User: Which surface of UDP-N-acetylglucosamine 2-epimerase from Gammaproteobacteria does this minibinder cover?

Target: MRRYLFAQKAVAPAGELPDEFILATLHRAENTDSPERLANIVNALNQLHQTLAPIVLPLHPRTRKLIAEQGLELNVHLTDPVGYFEMVWLLDHCQLVLTDSGGVQKEAF

Starting binder: SREERKARFERFFDDAEAAADRTFDRDEGASPRARRAYRRFKRFFRRFRDIALRSVDSERAFLEDFIIAMVIYYPFLAEFAQ

In silico complex, binder last:
Amino acid sequence: MRRYLFAQKAVAPAGELPDEFILATLHRAENTDSPERLANIVNALNQLHQTLAPIVLPLHPRTRKLIAEQGLELNVHLTDPVGYFEMVWLLDHCQLVLTDSGGVQKEAF
Amino acid sequence: SREERKARFERFFDDAEAAADRTFDRDEGASPRARRAYRRFKRFFRRFRDIALRSVDSERAFLEDFIIAMVIYYPFLAEFAQ
Repeated sequence: MRRYLFAQKAVAPAGELPDEFILATLHRAENTDSPERLANIVNALNQLHQTLAPIVLPLHPRTRKLIAEQGLELNVHLTDPVGYFEMVWLLDHCQLVLTDSGGVQKEAF
Repeated sequence: SREERKARFERFFDDAEAAADRTFDRDEGASPRARRAYRRFKRFFRRFRDIALRSVDSERAFLEDFIIAMVIYYPFLAEFAQ
């Protein structure tokens, strides 16, 4: 019931989105503050975006900056961080979730 | 080693699929829309699994770190959209 009610209040994020997409999140410092790990995660996201399905990735400006400072290109559908109801909308419309945080799942359920 | 990486990837995907199956099965009486959404999830999941397993030899580090860092999740909320 709570999940159903929250889905009814969901707000589509601003901007255009792919019709079918994977929702990805990247929040944990263990992943963003290790240059080797971050490079490997970026490369994996780029590969999956090209070969599996478009990836929608809400990403903090700090993490965008870290990626740019390493000379990496993140070639996915990036958005700025989204609010709770935009995240619920994304969860409701994506095909699969790739997350480094169980918190996203808890908040949606 | 290569065999250890392959076994770890297989375990990761097997565990993620079993968890998704348990989540979907707990929602008895799932609508036709929820069943279609779950079938789409399974297609994407299996394609992802195939990509990861085929790449185990070509890019040793990047998918391994990705698998360690990430959890695959079935978007349960799609079941409630009608």

Model: It covers a largely hydrophobic patch between the target's N40–L52 helix and its L96–T99 strand. Two binder helices supply nonpolar side chains, while a short binder strand pairs with the target's strand. All structures and binding effects here are computed estimates, untested by experiment.

User: What does M70V do to the binder?

Model: It is predicted to bind worse. The loop methionine rests against target T99 and D100, whereas valine, probably too short, makes no lasting contact, and the binder repositions.

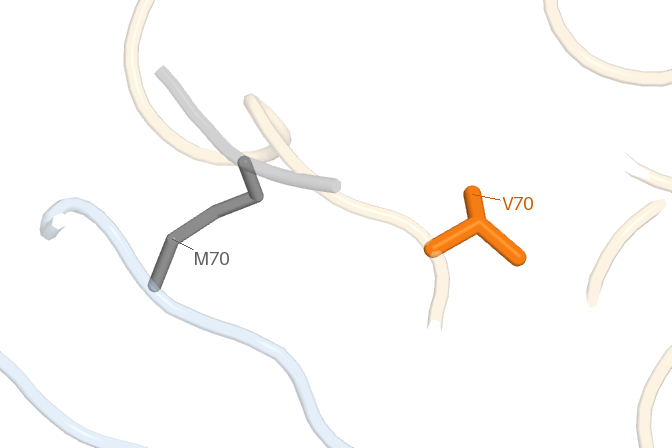
M70V with the old binder overlaid on the new pose and no target residue near enough to draw; close-ups show old side chains gray, new ones orange and target residues blue. Dashes in these pictures mark polar contacts in a single prediction; only those that persist from model to model count as bonds in the text.

User: And F66Y with Y73L?

Model: The pair is computed to be unfavorable. Binder F66, in the third helix, normally nestles among target I41, A44, L45, L48 and L98, while strand residue Y73 meets target V97, Q105 and F109. The mutant has no reliable placement to show which substitution matters.

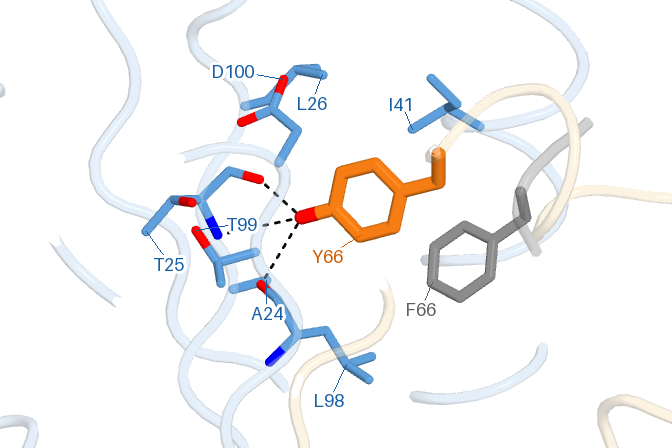
F66Y with target residues including I41, L98 and T99.

User: What about F66Y alone?

Model: Predicted binding is reduced, again without a dependable pose. The added hydroxyl may fit poorly in this hydrophobic pocket as the baseline fills it.

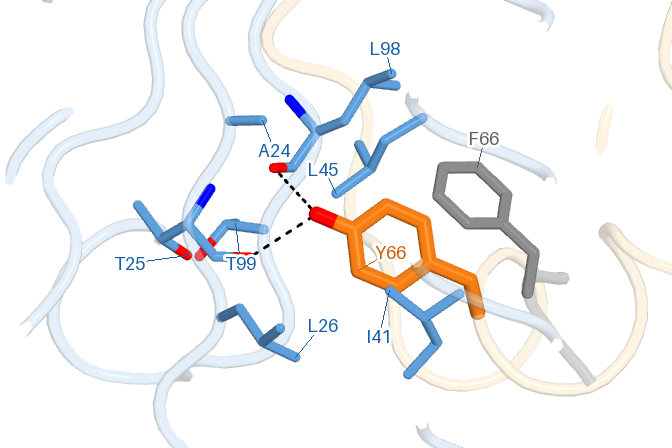
F66Y with target residues including I41, L45 and L98.

User: How does M70V fare with F76N?

Model: This mutant is predicted to bind worse. The binder's loops release target T99, D100 and R3, and the binder moves. M70V is unfavorable alone, so F76N need not be responsible.

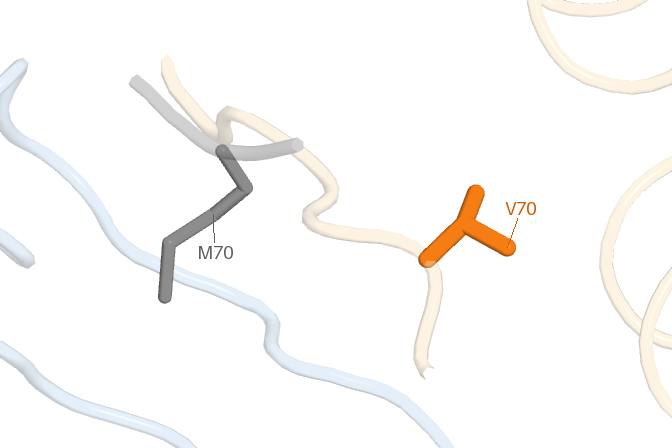
M70V with the old binder overlaid on the new pose and no target residue near enough to draw.

User: And R60N with F76N?

Model: Predicted binding is improved, making this the baseline. Loop position 60 has no persistent target contact either way, and N76 only grazes target R3, where phenylalanine rested. Other contacts are both gained and lost, leaving the improvement unexplained and neither substitution individually credited.

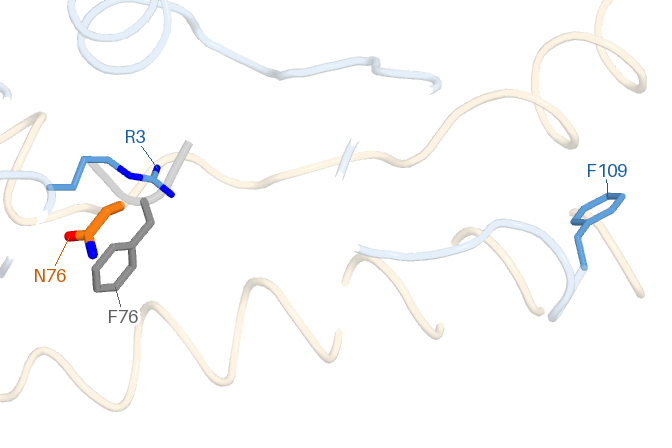
F76N with target R3 and F109.

User: What happens with P75S?

Model: It is predicted to be very damaging. The loop proline lies against target C94 and Q95, and with serine the binder cannot be reliably placed. Proline's rigid ring may hold the chain in shape as it leaves the strand.

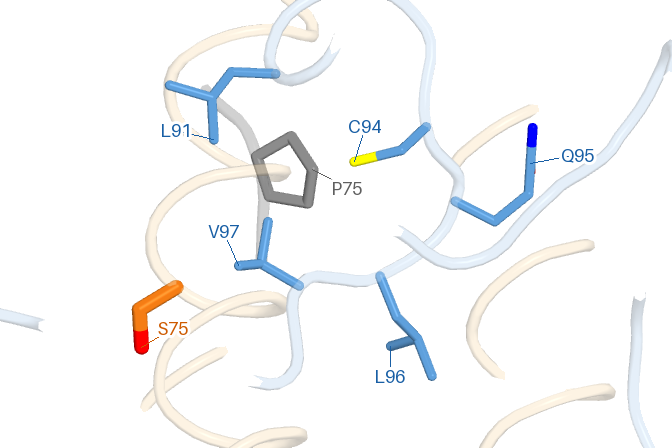
P75S overlaid on the earlier pose, with target residues including C94 and Q95.

User: What about F62D with P75I?

Model: The combination is computed to be strongly unfavorable, with no trustworthy pose. Binder F62, in the third helix, normally covers target N40, N43, A44 and Q47. Replacing that ring with a charge could be costly, but so could losing the proline.

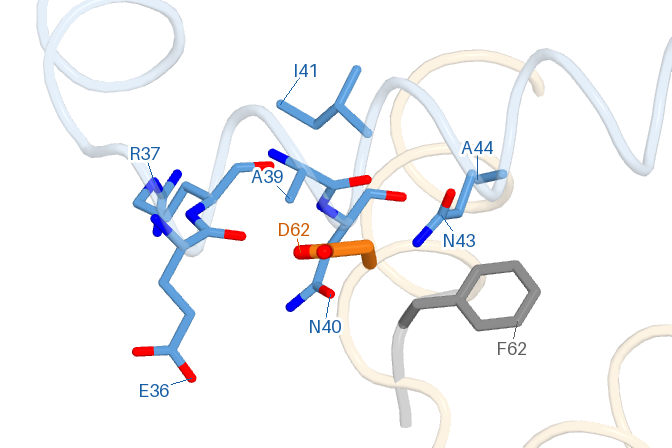
F62D overlaid on the earlier pose, with target residues including N40, N43 and A44.

User: And V71N?

Model: This mutant is predicted to bind better and becomes the baseline. The strand position keeps its backbone hydrogen bond to target T99, but trades valine's contact with target V104 for a hydrogen bond to the target's S101 backbone. A small polar side chain seems to suit this edge.

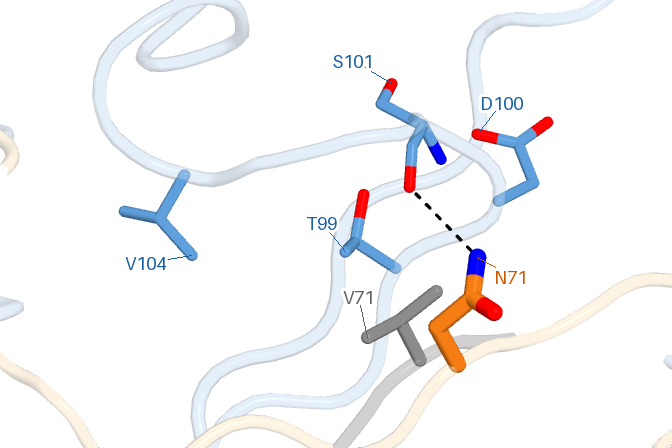
V71N with target T99, D100, S101 and V104.

User: What does Y73L do?

Model: Predicted binding is sharply reduced. In this baseline, tyrosine touches target T99, G102 and G103 and hydrogen-bonds to the G102 backbone. Leucine still pairs with target V97 but cannot make that side-chain bond, and the binder shifts.

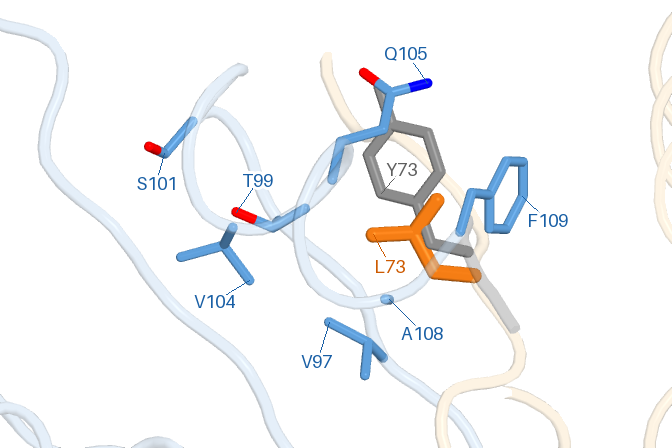
Y73L with target residues including V97, T99 and A108.

User: And F48L?

Model: It is predicted to be harmful. Phenylalanine, in the binder's second helix, reaches target L48, L52 and L98. The smaller leucine loses L98, perhaps leaving the patch underfilled.

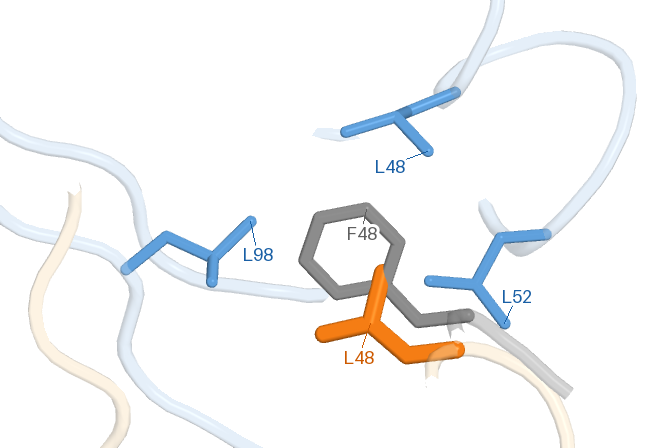
Binder F48L with target L48, L52 and L98.

User: How does F66Y behave on this baseline?

Model: It is computed to be strongly unfavorable. Tyrosine keeps phenylalanine's pocket contacts, but binder Y73 loses its hydrogen bond to target G102. Accommodating the hydroxyl may disturb the neighboring strand.

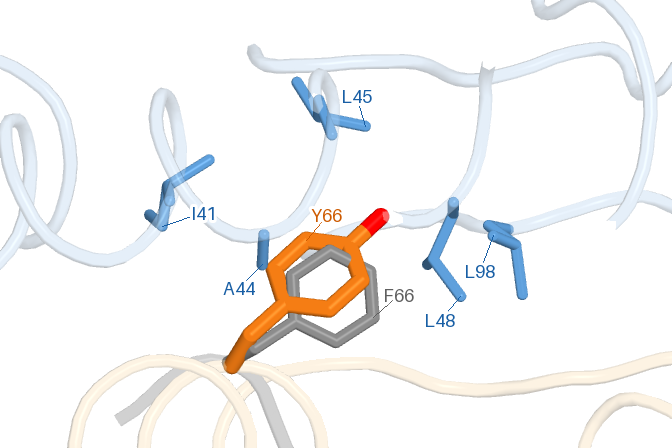
F66Y with target I41, A44, L45, L48 and L98.

User: What about Y73L with F80L?

Model: The mutant is predicted to bind much worse. Binder L73 loses the bond to target G102. Loop residue F80, here lying among target residues including Y84, V88 and F109, becomes a leucine that merely brushes target R3. Y73L alone is very damaging, so F80L's share is unclear.

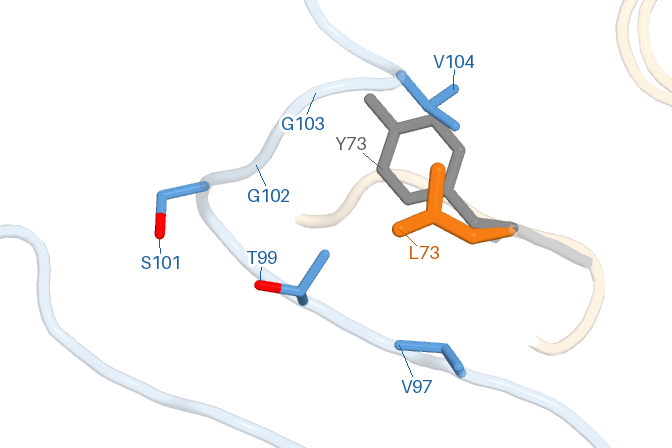
Y73L with target residues including V97, T99 and G102.

User: And Y74P?

Model: It is predicted to be advantageous and is carried forward. The tyrosine has no stable target contact, and proline only skims target V97. Binder N76 gains a backbone hydrogen bond to target L91, although binder N71 loses its bond to target S101. Proline probably helps by shaping the loop.

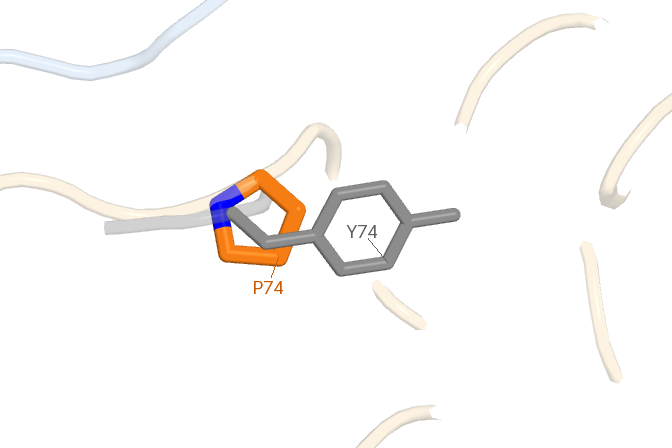
Y74P, with no target residue near enough to draw.

User: What comes of E79R with F80L?

Model: Predicted binding is essentially unchanged, so the baseline stays. Neither loop position engages the target consistently in this baseline. The new arginine reaches target A7 and Q8 and forms a salt bridge with target D92, but binder R33 loses its own bridge to D92, possibly canceling the gain.

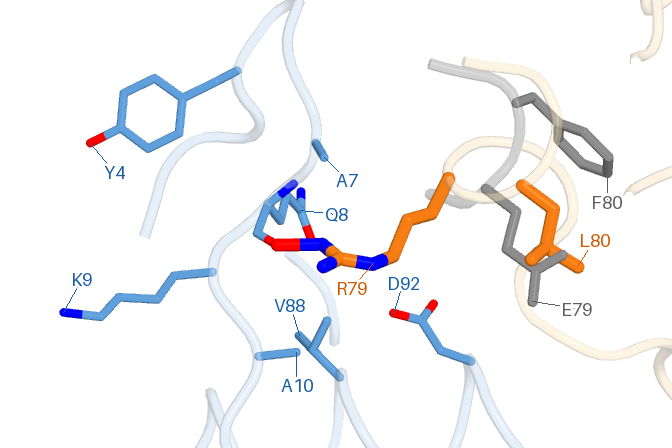
E79R and F80L with target residues including A7, Q8 and D92.

User: And Y73L with P74 in place?

Model: It is predicted to be harmful. Leucine retains the backbone pairing with target V97 but loses tyrosine's contact with target T99 and bond to G102. The binder moves, and its N76 no longer bonds to target L91.

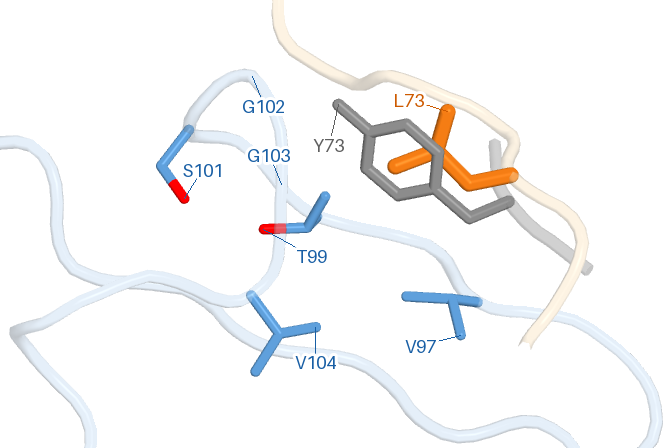
Y73L with target residues including V97, T99 and G102.

User: What does E79R do alone?

Model: It is predicted to be harmless but no improvement, and is not kept. Glutamate has no regular target partner, and arginine scarcely reaches target D92, suggesting that the salt bridge is not dependable.

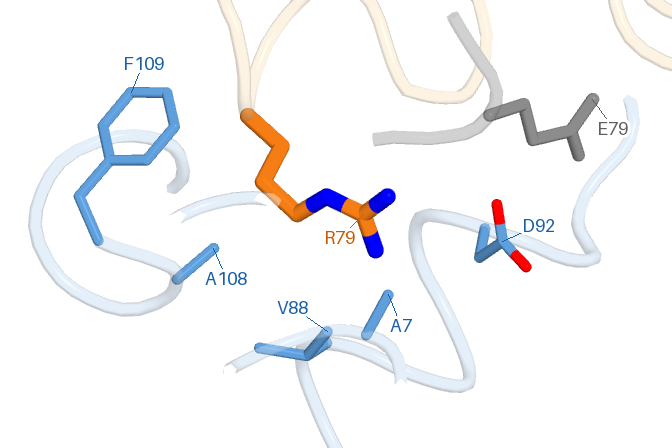
E79R with the old binder overlaid on the new pose, and target residues including A7 and D92.

User: How about R11F with I72Y?

Model: Predicted binding is greatly reduced. Position 11, in the binder's first helix, stays clear of the target. Strand residue I72 sits against target L96 and L98, while tyrosine keeps only L98. A poorly fitting ring is plausible, though R11F could also affect the binder's fold.

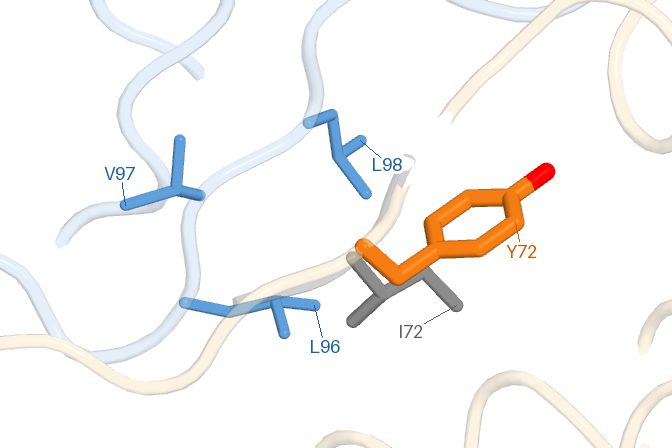
I72Y with target L96, V97 and L98.

User: And F48L with F66Y?

Model: Together they are computed to be favorable and become the baseline. Binder L48 now touches target L52 and L96, while Y66 contacts target I41, A44, L45 and L48; both give up target L98. Each substitution is unfavorable alone on earlier baselines, so the smaller leucine may make room for tyrosine, though the intervening Y74P could also matter.

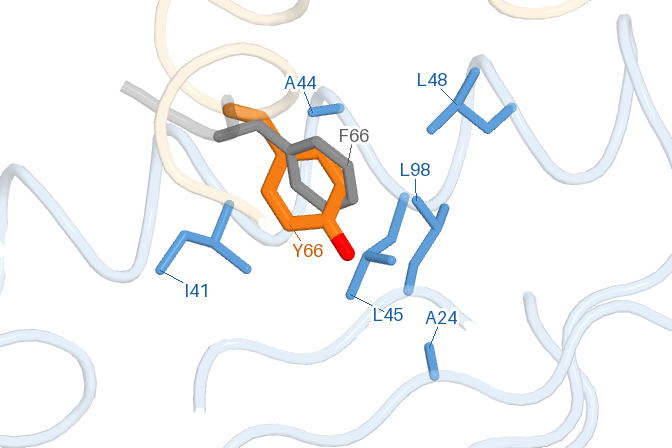
F66Y with target residues including I41, A44, L45 and L48.

User: What about D27L with F80L?

Model: The pair is predicted to be tolerated, without benefit, and the baseline stands. Loop position 27 has no lasting target contact either way, and binder L80 adds only a glancing touch on target D92.

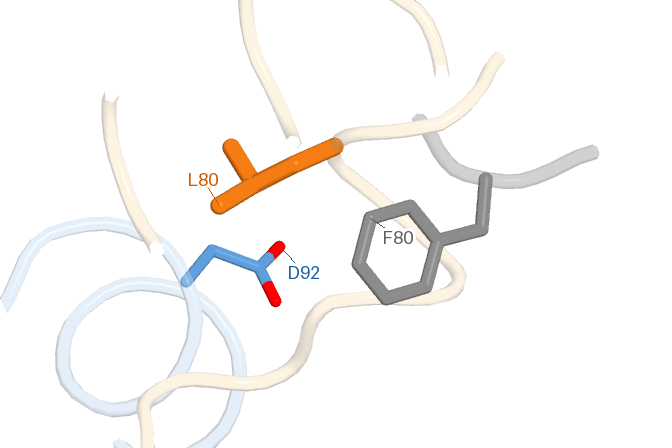
F80L with the old binder overlaid on the new pose, and target D92.

User: Which design is best overall?

Model: The one carrying F48L, R60N, F66Y, V71N, Y74P and F76N. It is predicted to bind far better than the start, with a confidently modeled interface.

Final binder: SREERKARFERFFDDAEAAADRTFDRDEGASPRARRAYRRFKRFFRRLRDIALRSVDSENAFLEDYIIAMNIYPPNLAEFAQ

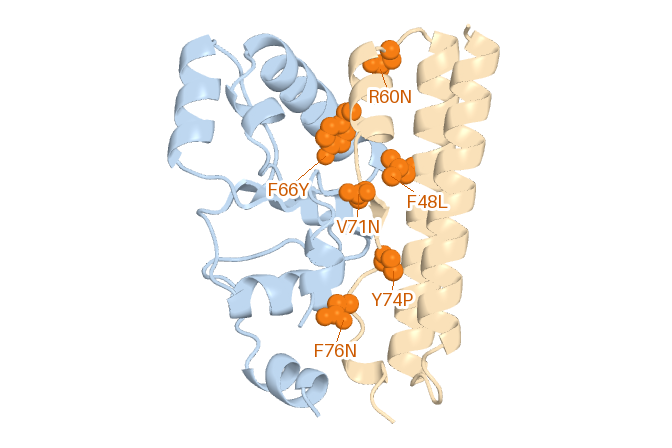
The final complex, with the target pale blue, the binder pale orange and side chains that differ from the start as orange spheres.

User: What does this target want from a binder?

Model: The predictions favor hydrophobic coverage of the target's helix and strand by binder F41, F44, I51, F62, L63 and I72. Binder positions 48 and 66 appear coupled, with leucine and tyrosine favored together but neither alone in the backgrounds tested.

Along the strand, they favor backbone pairing with target T99 and V97, supported by a long methionine at binder position 70, a small polar asparagine at 71 and tyrosine at 73. Prolines suit binder positions 74 and 75. In the final model, binder N60 and N76 hydrogen-bond to target Q47 and L91, respectively.

They argue against shortening binder M70, swapping Y73 for leucine or replacing P75. A charge at 62 and a large ring at 72 are also suspect, though each appears only alongside another substitution. The substitutions tried at binder positions 27, 79 and 80 bring no predicted gain.